User: The target is the 5-NmdU N-acetyltransferase of Pseudomonas phage PaMx11: MIVVRKALPEEHKEILQVAKQSKYTKDFSNQVMFSSEAAYNKGWIHVAEHEGEIRGFYCIREKVRAPETVLYFIGVAQEAKGLGLGKKLIEHIMATTRHRRLTLNVNKQNEEARAFYDRLGFTVAGESLGGEGLALFKEW

The starting design is a 76-residue minibinder: SREEEIRAQLAPIKELAKKIGGDSLLDAVNDVNIHEPDFPFYVVQVFFQKGYKASENHPLAEELAGHLRDLLDKFF

Co-folded model of the target and the binder:
Amino acid sequence: MIVVRKALPEEHKEILQVAKQSKYTKDFSNQVMFSSEAAYNKGWIHVAEHEGEIRGFYCIREKVRAPETVLYFIGVAQEAKGLGLGKKLIEHIMATTRHRRLTLNVNKQNEEARAFYDRLGFTVAGESLGGEGLALFKEW
Amino acid sequence: SREEEIRAQLAPIKELAKKIGGDSLLDAVNDVNIHEPDFPFYVVQVFFQKGYKASENHPLAEELAGHLRDLLDKFF
Repeated sequence: MIVVRKALPEEHKEILQVAKQSKYTKDFSNQVMFSSEAAYNKGWIHVAEHEGEIRGFYCIREKVRAPETVLYFIGVAQEAKGLGLGKKLIEHIMATTRHRRLTLNVNKQNEEARAFYDRLGFTVAGESLGGEGLALFKEW
Repeated sequence: SREEEIRAQLAPIKELAKKIGGDSLLDAVNDVNIHEPDFPFYVVQVFFQKGYKASENHPLAEELAGHLRDLLDKFF
């Protein structure tokens, strides 16, 4: 059974261990957000538990003055690939965030992630990350 | 004052921005409106977007990350 729930600040090391399993992990950005209490206190960090273990996560930001939520990070442990955790994490964001527009950046070379977002109905809005990425969005 | 505390916390972030990404990155930090309710995330966003490549592997990245965490925890 897969359960998506709010993360606790003391779980940051477990979350970072899942994040490191992707070759597109941004160590600096992940450490800033997951080591700070601010995003946990806002409910912006969630984990997916499978068999009692943290095997997926996301980190978002709900903008105050614009009607959009930004997806900063999402990850699934290698041993939990093929279980649909990524889809469940995105669905949980869409069901629970206060906005109806979700935006993100993805590295152009990350073909697995691009295919994942395309299958979930994300649209390309343009380039990002100094030309190395794509800006994607989904509205509902 | 709260504004004085914010500027004191931003000072080392601005020094590191200039060292890591030059005037362009420093200008991006200076452009953040500190009167916005969630300004700490706009500061952090500078380093996740404009400064992302420069920040990710820079020798000063750990020091910068510490100041960014402090900014978030103190003012958000």

Where do they meet?

Reply: Binder helices 3 and 4 and nearby loops cover a hydrophobic patch formed by target F28, V32, M33 and W44. Around it lie polar target residues, including S36, R61, R65 and E132. All structures and binding effects here are predictions rather than measurements, and may be mistaken.

User: What does F41->E/K53->R do to the binder?

Reply: In helix 3, F41 rests against target M33, W44 and R61, while K53 forms a salt bridge with target E132. Predicted affinity is lower than at the start, and the candidate has no reliable pose. Placing a carboxylate in partly hydrophobic surroundings may be the cost.

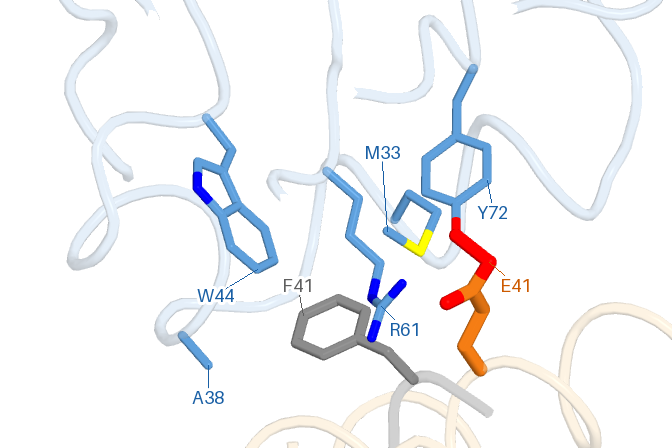
F41->E is shown near target M33, W44 and R61, with the old side chain gray, the new one orange and target residues blue. Only one of the repeated predictions is pictured each time, with dashes for its possible hydrogen bonds; some don't hold up in repeat predictions, and the text doesn't count them.

User: What about D38->I/F48->S/A65->I/L72->R?

Reply: D38 pairs with target R61, F48 covers target S29, V32 and M33, and A65 and L72 touch target F28 and S36, respectively. This candidate is predicted to bind much more weakly. Its placement is uncertain, but losing both a salt bridge and an aromatic ring could explain that.

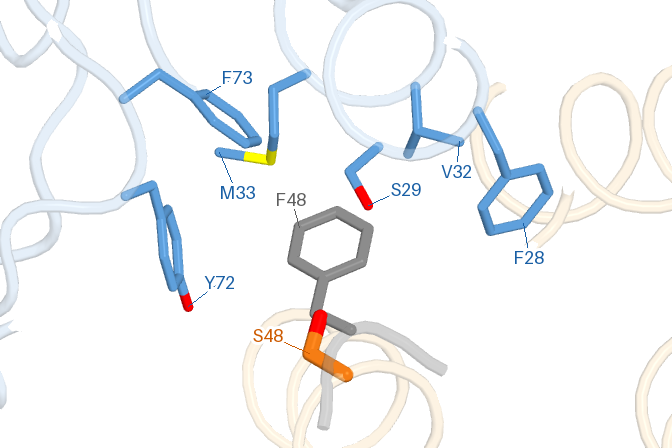
F48->S is overlaid on the earlier pose, beside target S29, V32 and M33.

User: And E36->Y/E56->I, in the loops?

Reply: E36 pairs with target R65, and E56 touches target K26 and hydrogen-bonds to the target backbone at D27 and F28. The substitutions are expected to reduce affinity. No dependable pose emerges, though neither replacement offers the carboxylate those bonds use.

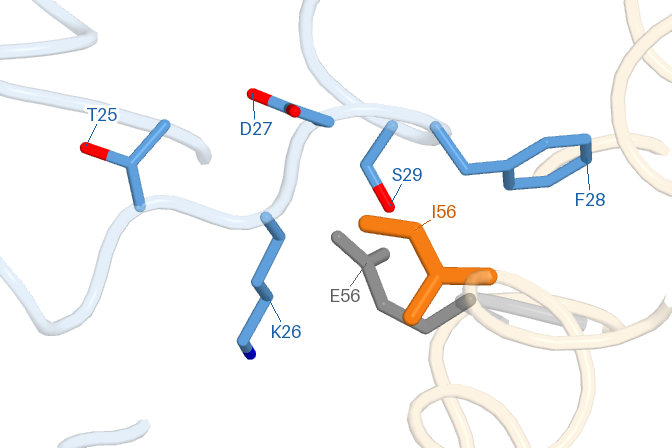
E56->I is overlaid on the earlier pose, near target K26, D27 and F28.

User: How does D38->E/F41->L/F48->Y/R69->K fare?

Reply: D38 pairs with target R61, both phenylalanines touch target M33, and R69 lies against target S35. Predicted affinity is lower, with no clear pose. Each substitution keeps the general chemistry, which suggests that length and shape also matter.

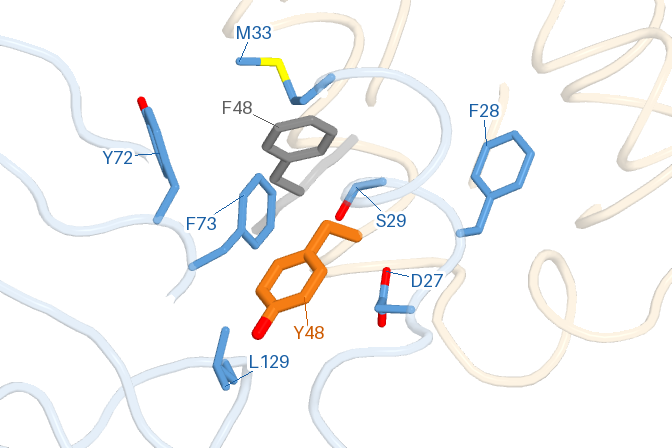
F48->Y appears among target F28, S29, M33 and Y72.

User: What happens with E36->D/F41->M?

Reply: E36 reaches target R65, and F41 contacts target M33, W44 and R61. Predicted affinity is about the same, so the start remains the best design so far. The shorter D36 only grazes target R65, while M41 fits against target M33, R61 and Y72. Methionine seems acceptable, although opposing effects could be cancelling.

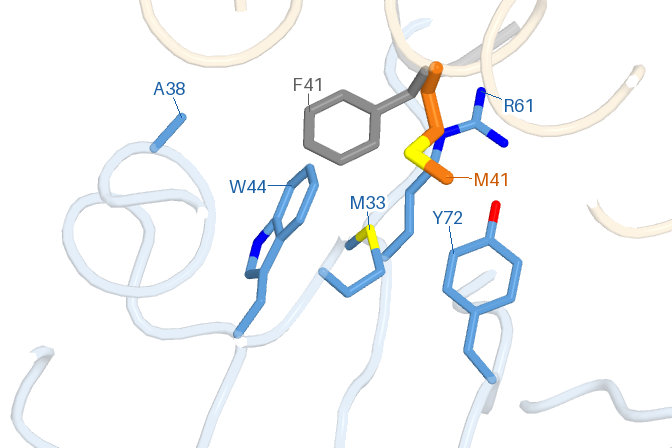
F41->M is shown with target M33, W44, R61 and Y72.

User: What about F48->K/R69->F?

Reply: F48 lies over target S29, V32 and M33, and R69 meets target S35. The pair is expected to reduce affinity sharply. There is no trustworthy pose, but burying a lysine charge on that hydrophobic patch would probably be costly.

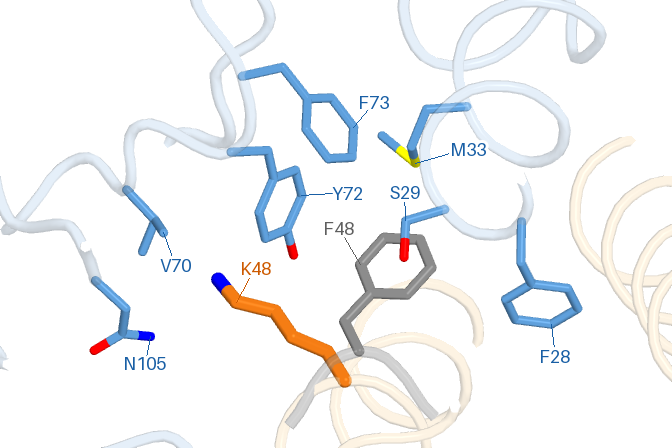
F48->K is overlaid on the earlier pose, among target F28, M33 and Y72.

User: And F41->V/Q45->A?

Reply: F41 sits against target M33, W44 and R61, and Q45, one helical turn along, hydrogen-bonds to that arginine. Predicted affinity is much lower and the placement is unresolved. The smaller side chains probably leave a gap while giving up the hydrogen bond.

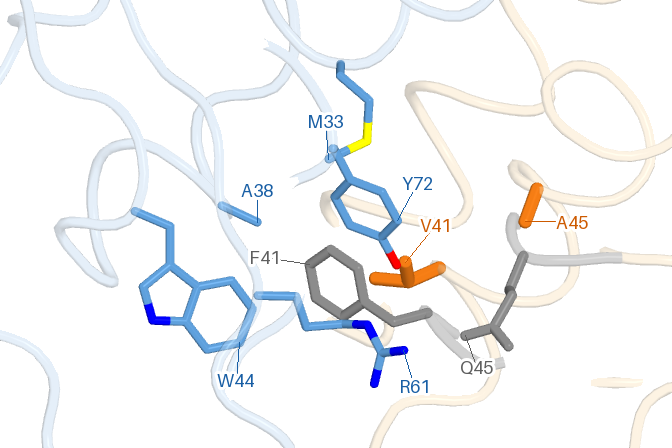
F41->V/Q45->A is shown beside target M33, W44 and R61.

User: How about F41->M/Q45->D?

Reply: These replace the same ring beside target M33 and W44 and the same amide bonded to target R61. The candidate is predicted to bind much more tightly and becomes the best design so far. M41 nestles against target M33, W44, R61 and Y72, while D45 forms a salt bridge with target R61 and a hydrogen bond to target Y72.

With binder D38, two carboxylates now engage that arginine. This pairing plausibly drives the gain, since the earlier methionine candidate is neutral, but D45 is not tested alone.

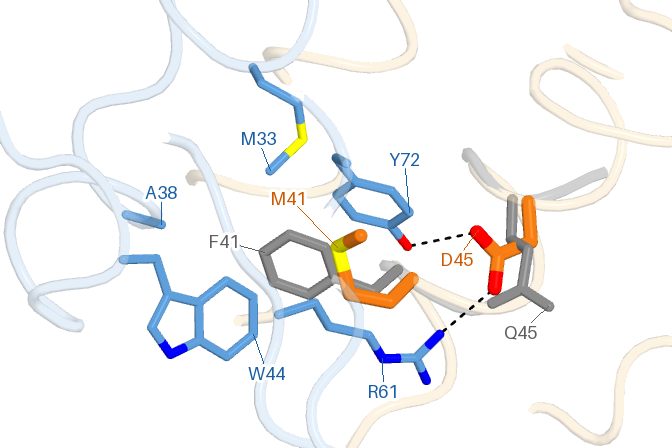
F41->M/Q45->D is shown with target M33, W44, R61 and Y72.

User: With those carried forward, what does A65->L/R69->M do?

Reply: In helix 4, A65 touches target F28 and Q31, and R69 touches target S35 and S36. Predicted affinity is much lower. L65 now meets target Q31 and V32, and M69 keeps only target S35. Binder F47 and F48 both lose target F28, suggesting that the bulkier leucine disturbs the neighbouring aromatic packing.

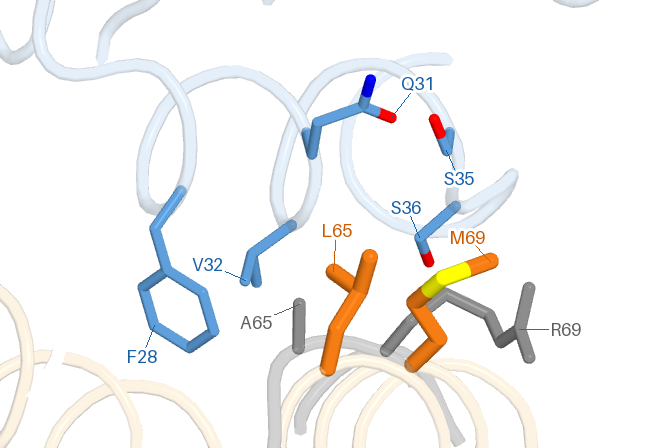
A65->L/R69->M appears beside target F28, Q31, V32, S35 and S36.

User: What about D38->K/E62->H?

Reply: D38 pairs with target R61 and hydrogen-bonds to the backbone of target V64, whereas binder E62 only brushes target Q31. This candidate is predicted to bind far more weakly and cannot be placed reliably. Reversing the charge beside the arginine is the likeliest cause.

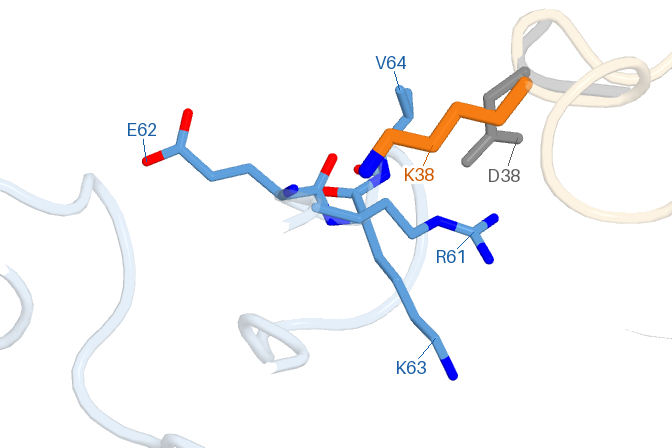
D38->K is overlaid on the earlier pose, near target R61, K63 and V64.

User: And S55->F/A65->M?

Reply: Both small residues touch target F28, and A65 also meets target Q31. The substitutions are expected to reduce affinity greatly. No convincing pose results, perhaps because the large replacements crowd the target's ring.

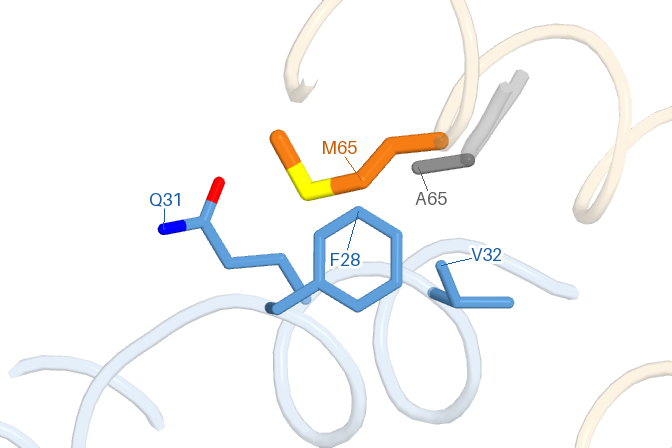
A65->M is shown with target F28, Q31 and V32.

User: How does S55->L/E62->D compare?

Reply: S55 rests on target F28, and E62 scarcely reaches target Q31. Predicted affinity is essentially unchanged, so this candidate is not kept. L55 still contacts target F28, and D62 has no steady partner. Binder E56 loses its contacts with target K26 and the D27 and F28 backbone, hinting that these are dispensable or offset.

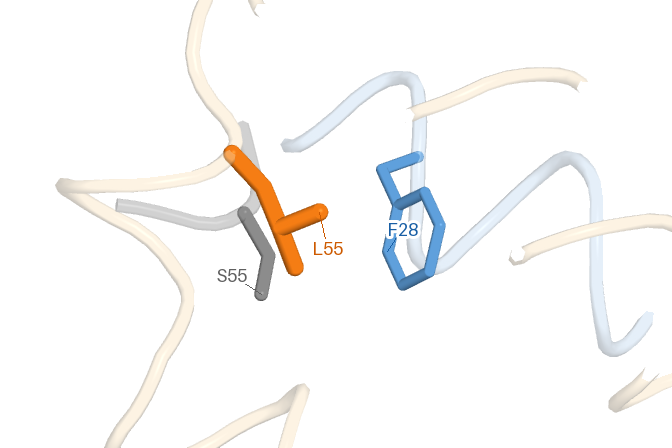
S55->L appears beside target F28.

User: What does D38->Y/E56->A do?

Reply: D38 holds target R61 and V64, while E56 contacts the target from K26 to S29. Predicted affinity is far lower, with no settled pose. Removing polar attachments from both loops may be responsible, though their shares cannot be separated.

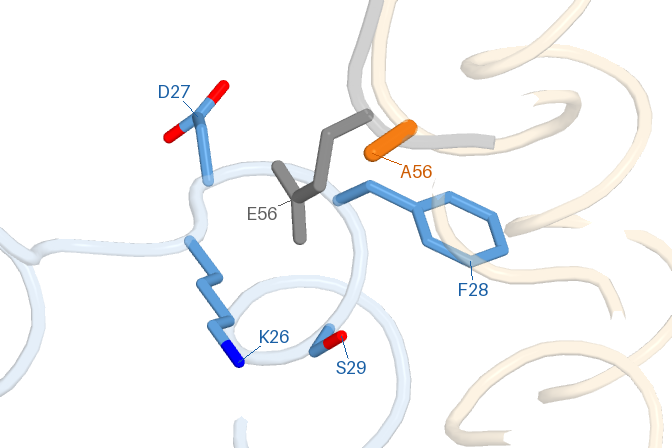
E56->A is shown near target K26, D27, F28 and S29.

User: And F47->Y/F76->N?

Reply: F47 leans on target F28, and the terminal F76 covers target A38, K42 and W44. The candidate is predicted to bind much more weakly. Y47 only skims target N30, and N76 makes a backbone hydrogen bond with target K42. Binder F48 also loses target S29 and V32, so the added hydroxyl at 47 may unsettle the central packing.

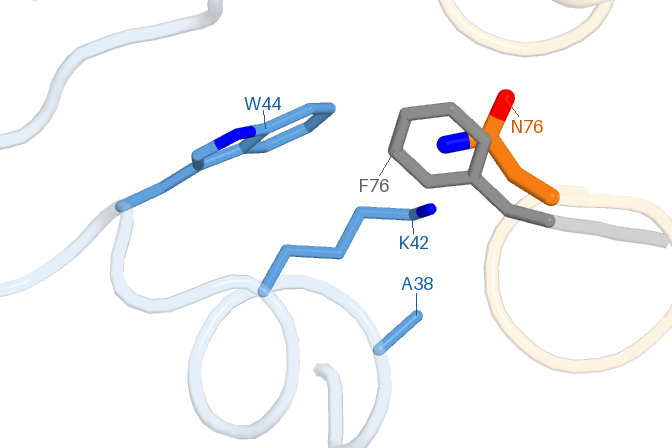
F76->N appears with target A38, K42 and W44.

User: What about E56->D/A61->E?

Reply: E56 hydrogen-bonds along target D27 to S29, and A61 is just within reach of target F28. Predicted affinity is much lower. D56 has no stable contact, E61 hardly touches target F28, and packing by binder M41, S55 and A65 is partly lost. The shorter acid may fall short of its partners, while the new charge may sit poorly near the ring.

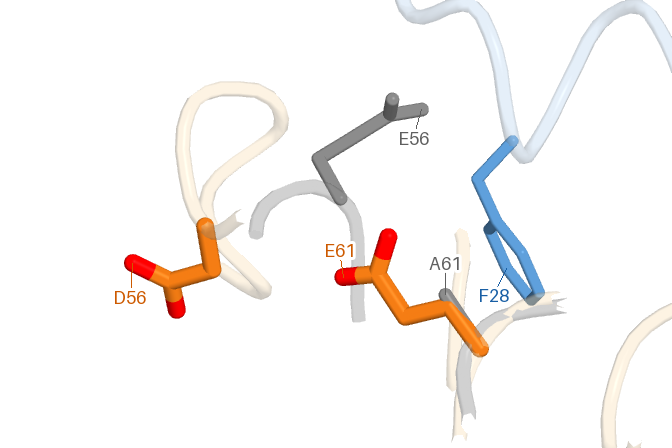
E56->D/A61->E is shown beside target F28, with the old binder overlaid on the new pose.

User: How does E62->S/F76->A fare?

Reply: E62 grazes target Q31, and F76 lies on target A38, K42 and W44. The pair is expected to enhance affinity, making this the best design so far. S62 and A76 touch the target only lightly, and binder E36 loses its salt bridge to target R65. The contacts do not explain the gain, but the terminal ring appears unnecessary.

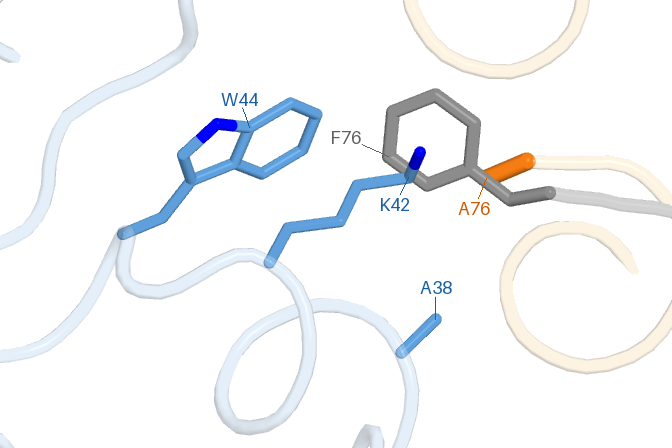
F76->A is shown near target A38, K42 and W44.

User: On that background, what about Y42->D/S55->L/E56->R/L68->I?

Reply: Y42 brushes target R61 and K63, S55 touches target F28, E56 contacts target K26 to F28, and L68 meets target F28 and V32. Predicted affinity is higher, and all four substitutions join the best design so far.

R56 forms a salt bridge with target E132, taking over from binder K53. L55 keeps target F28, I68 keeps target V32, and D42 has no steady partner, while binder E36 regains target R65. Arginine may compensate for the lost backbone bonds by finding a different partner, but no single substitution can be credited.

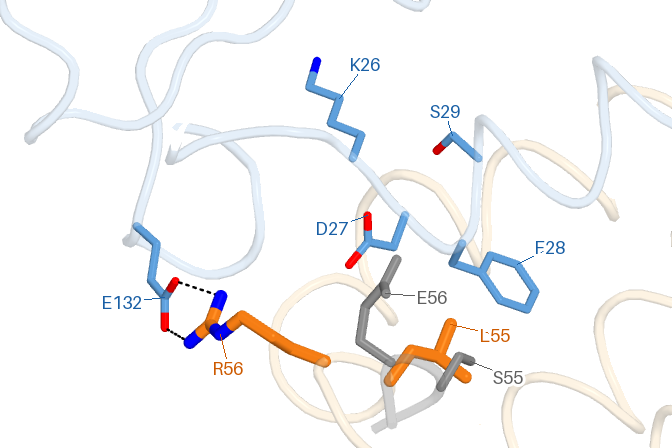
E56->R/S55->L appears with target K26, F28 and E132.

User: What does Y52->P/A61->S do?

Reply: Y52 hydrogen-bonds to target N107 and rests against target L129 and E132, while A61 grazes target F28. This candidate is predicted to bind more weakly. P52 makes no lasting contact, and S61 remains marginal. The likely cost is the missing tyrosine, and proline may also distort helix 3.

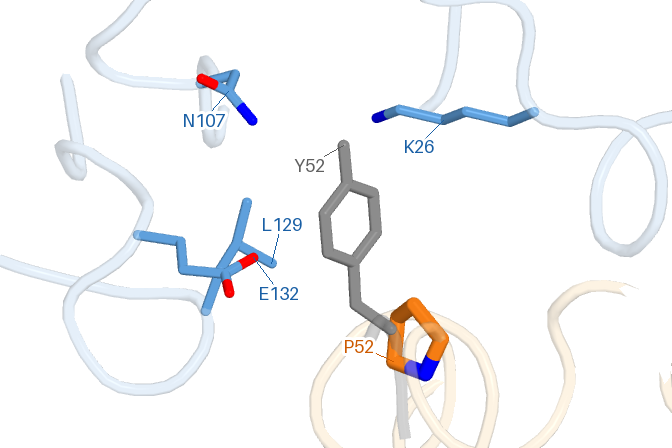
Y52->P is shown near target N107, L129 and E132.

User: And E36->D/F48->M?

Reply: E36 pairs with target R65, and F48 sits among target F28, S29, V32, M33 and Y72. The substitutions are expected to reduce affinity substantially. D36 hardly reaches the arginine, and M48 retains only target S29 and Y72. Because E36->D also occurs in an earlier neutral candidate, losing the broad ring is the more probable cause.

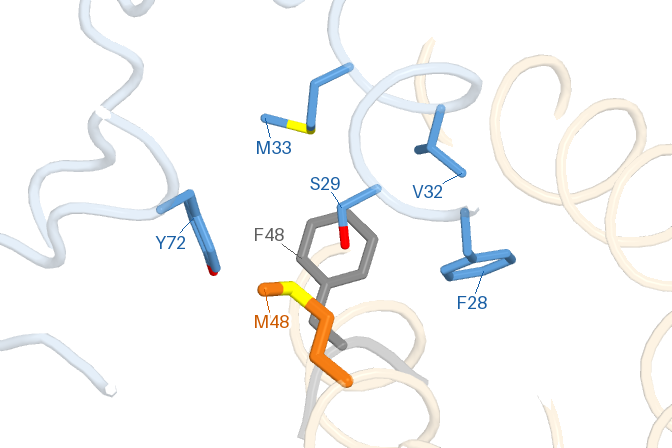
F48->M appears among target F28, S29, V32, M33 and Y72.

User: Which design ranks highest overall?

Reply: The one carrying F41->M/Y42->D/Q45->D/S55->L/E56->R/E62->S/L68->I/F76->A. It has a confidently modelled interface and is predicted to bind much more tightly than the start.

Its sequence is: SREEEIRAQLAPIKELAKKIGGDSLLDAVNDVNIHEPDFPMDVVDVFFQKGYKALRNHPLASELAGHIRDLLDKFA

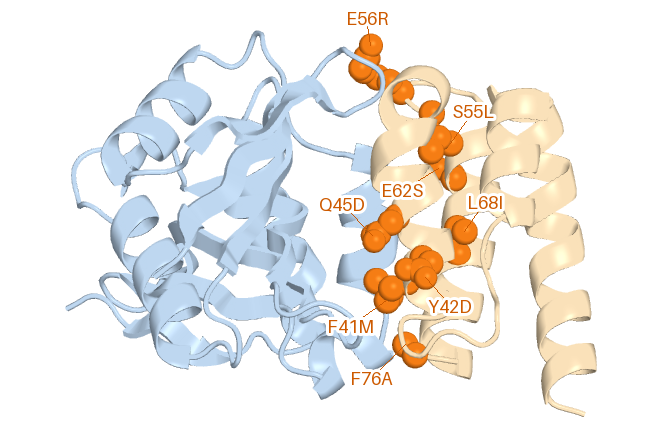
The whole final complex shows the target in pale blue and the binder in pale orange, with side chains that differ from the start as orange spheres.

User: What does this target want from a binder?

Reply: The predictions favor a hydrophobic centre bordered by matched charges, although preferences at single positions are inferred from combined substitutions. At the centre, binder F47 and F48 cover the target's F28, V32 and M33 patch, supported by aliphatic residues at 55, 64, 68 and 72 and a small alanine at 65. A flexible methionine at 41 suits target W44, R61 and Y72.

Around the edge, they favor aspartates at binder 38 and 45 for target R61, glutamate at 36 for target R65, and tyrosine at 52 for target N107. Position 56 seems to need a long polar side chain, either glutamate reaching the target backbone or arginine reaching target E132. Binder D73 hydrogen-bonds around target S36 but is never varied, and positions 62 and 76 can be small.

The predictions disfavor replacing binder F47, F48 or D38, enlarging A65, putting glutamate or valine at 41, and introducing proline at 52.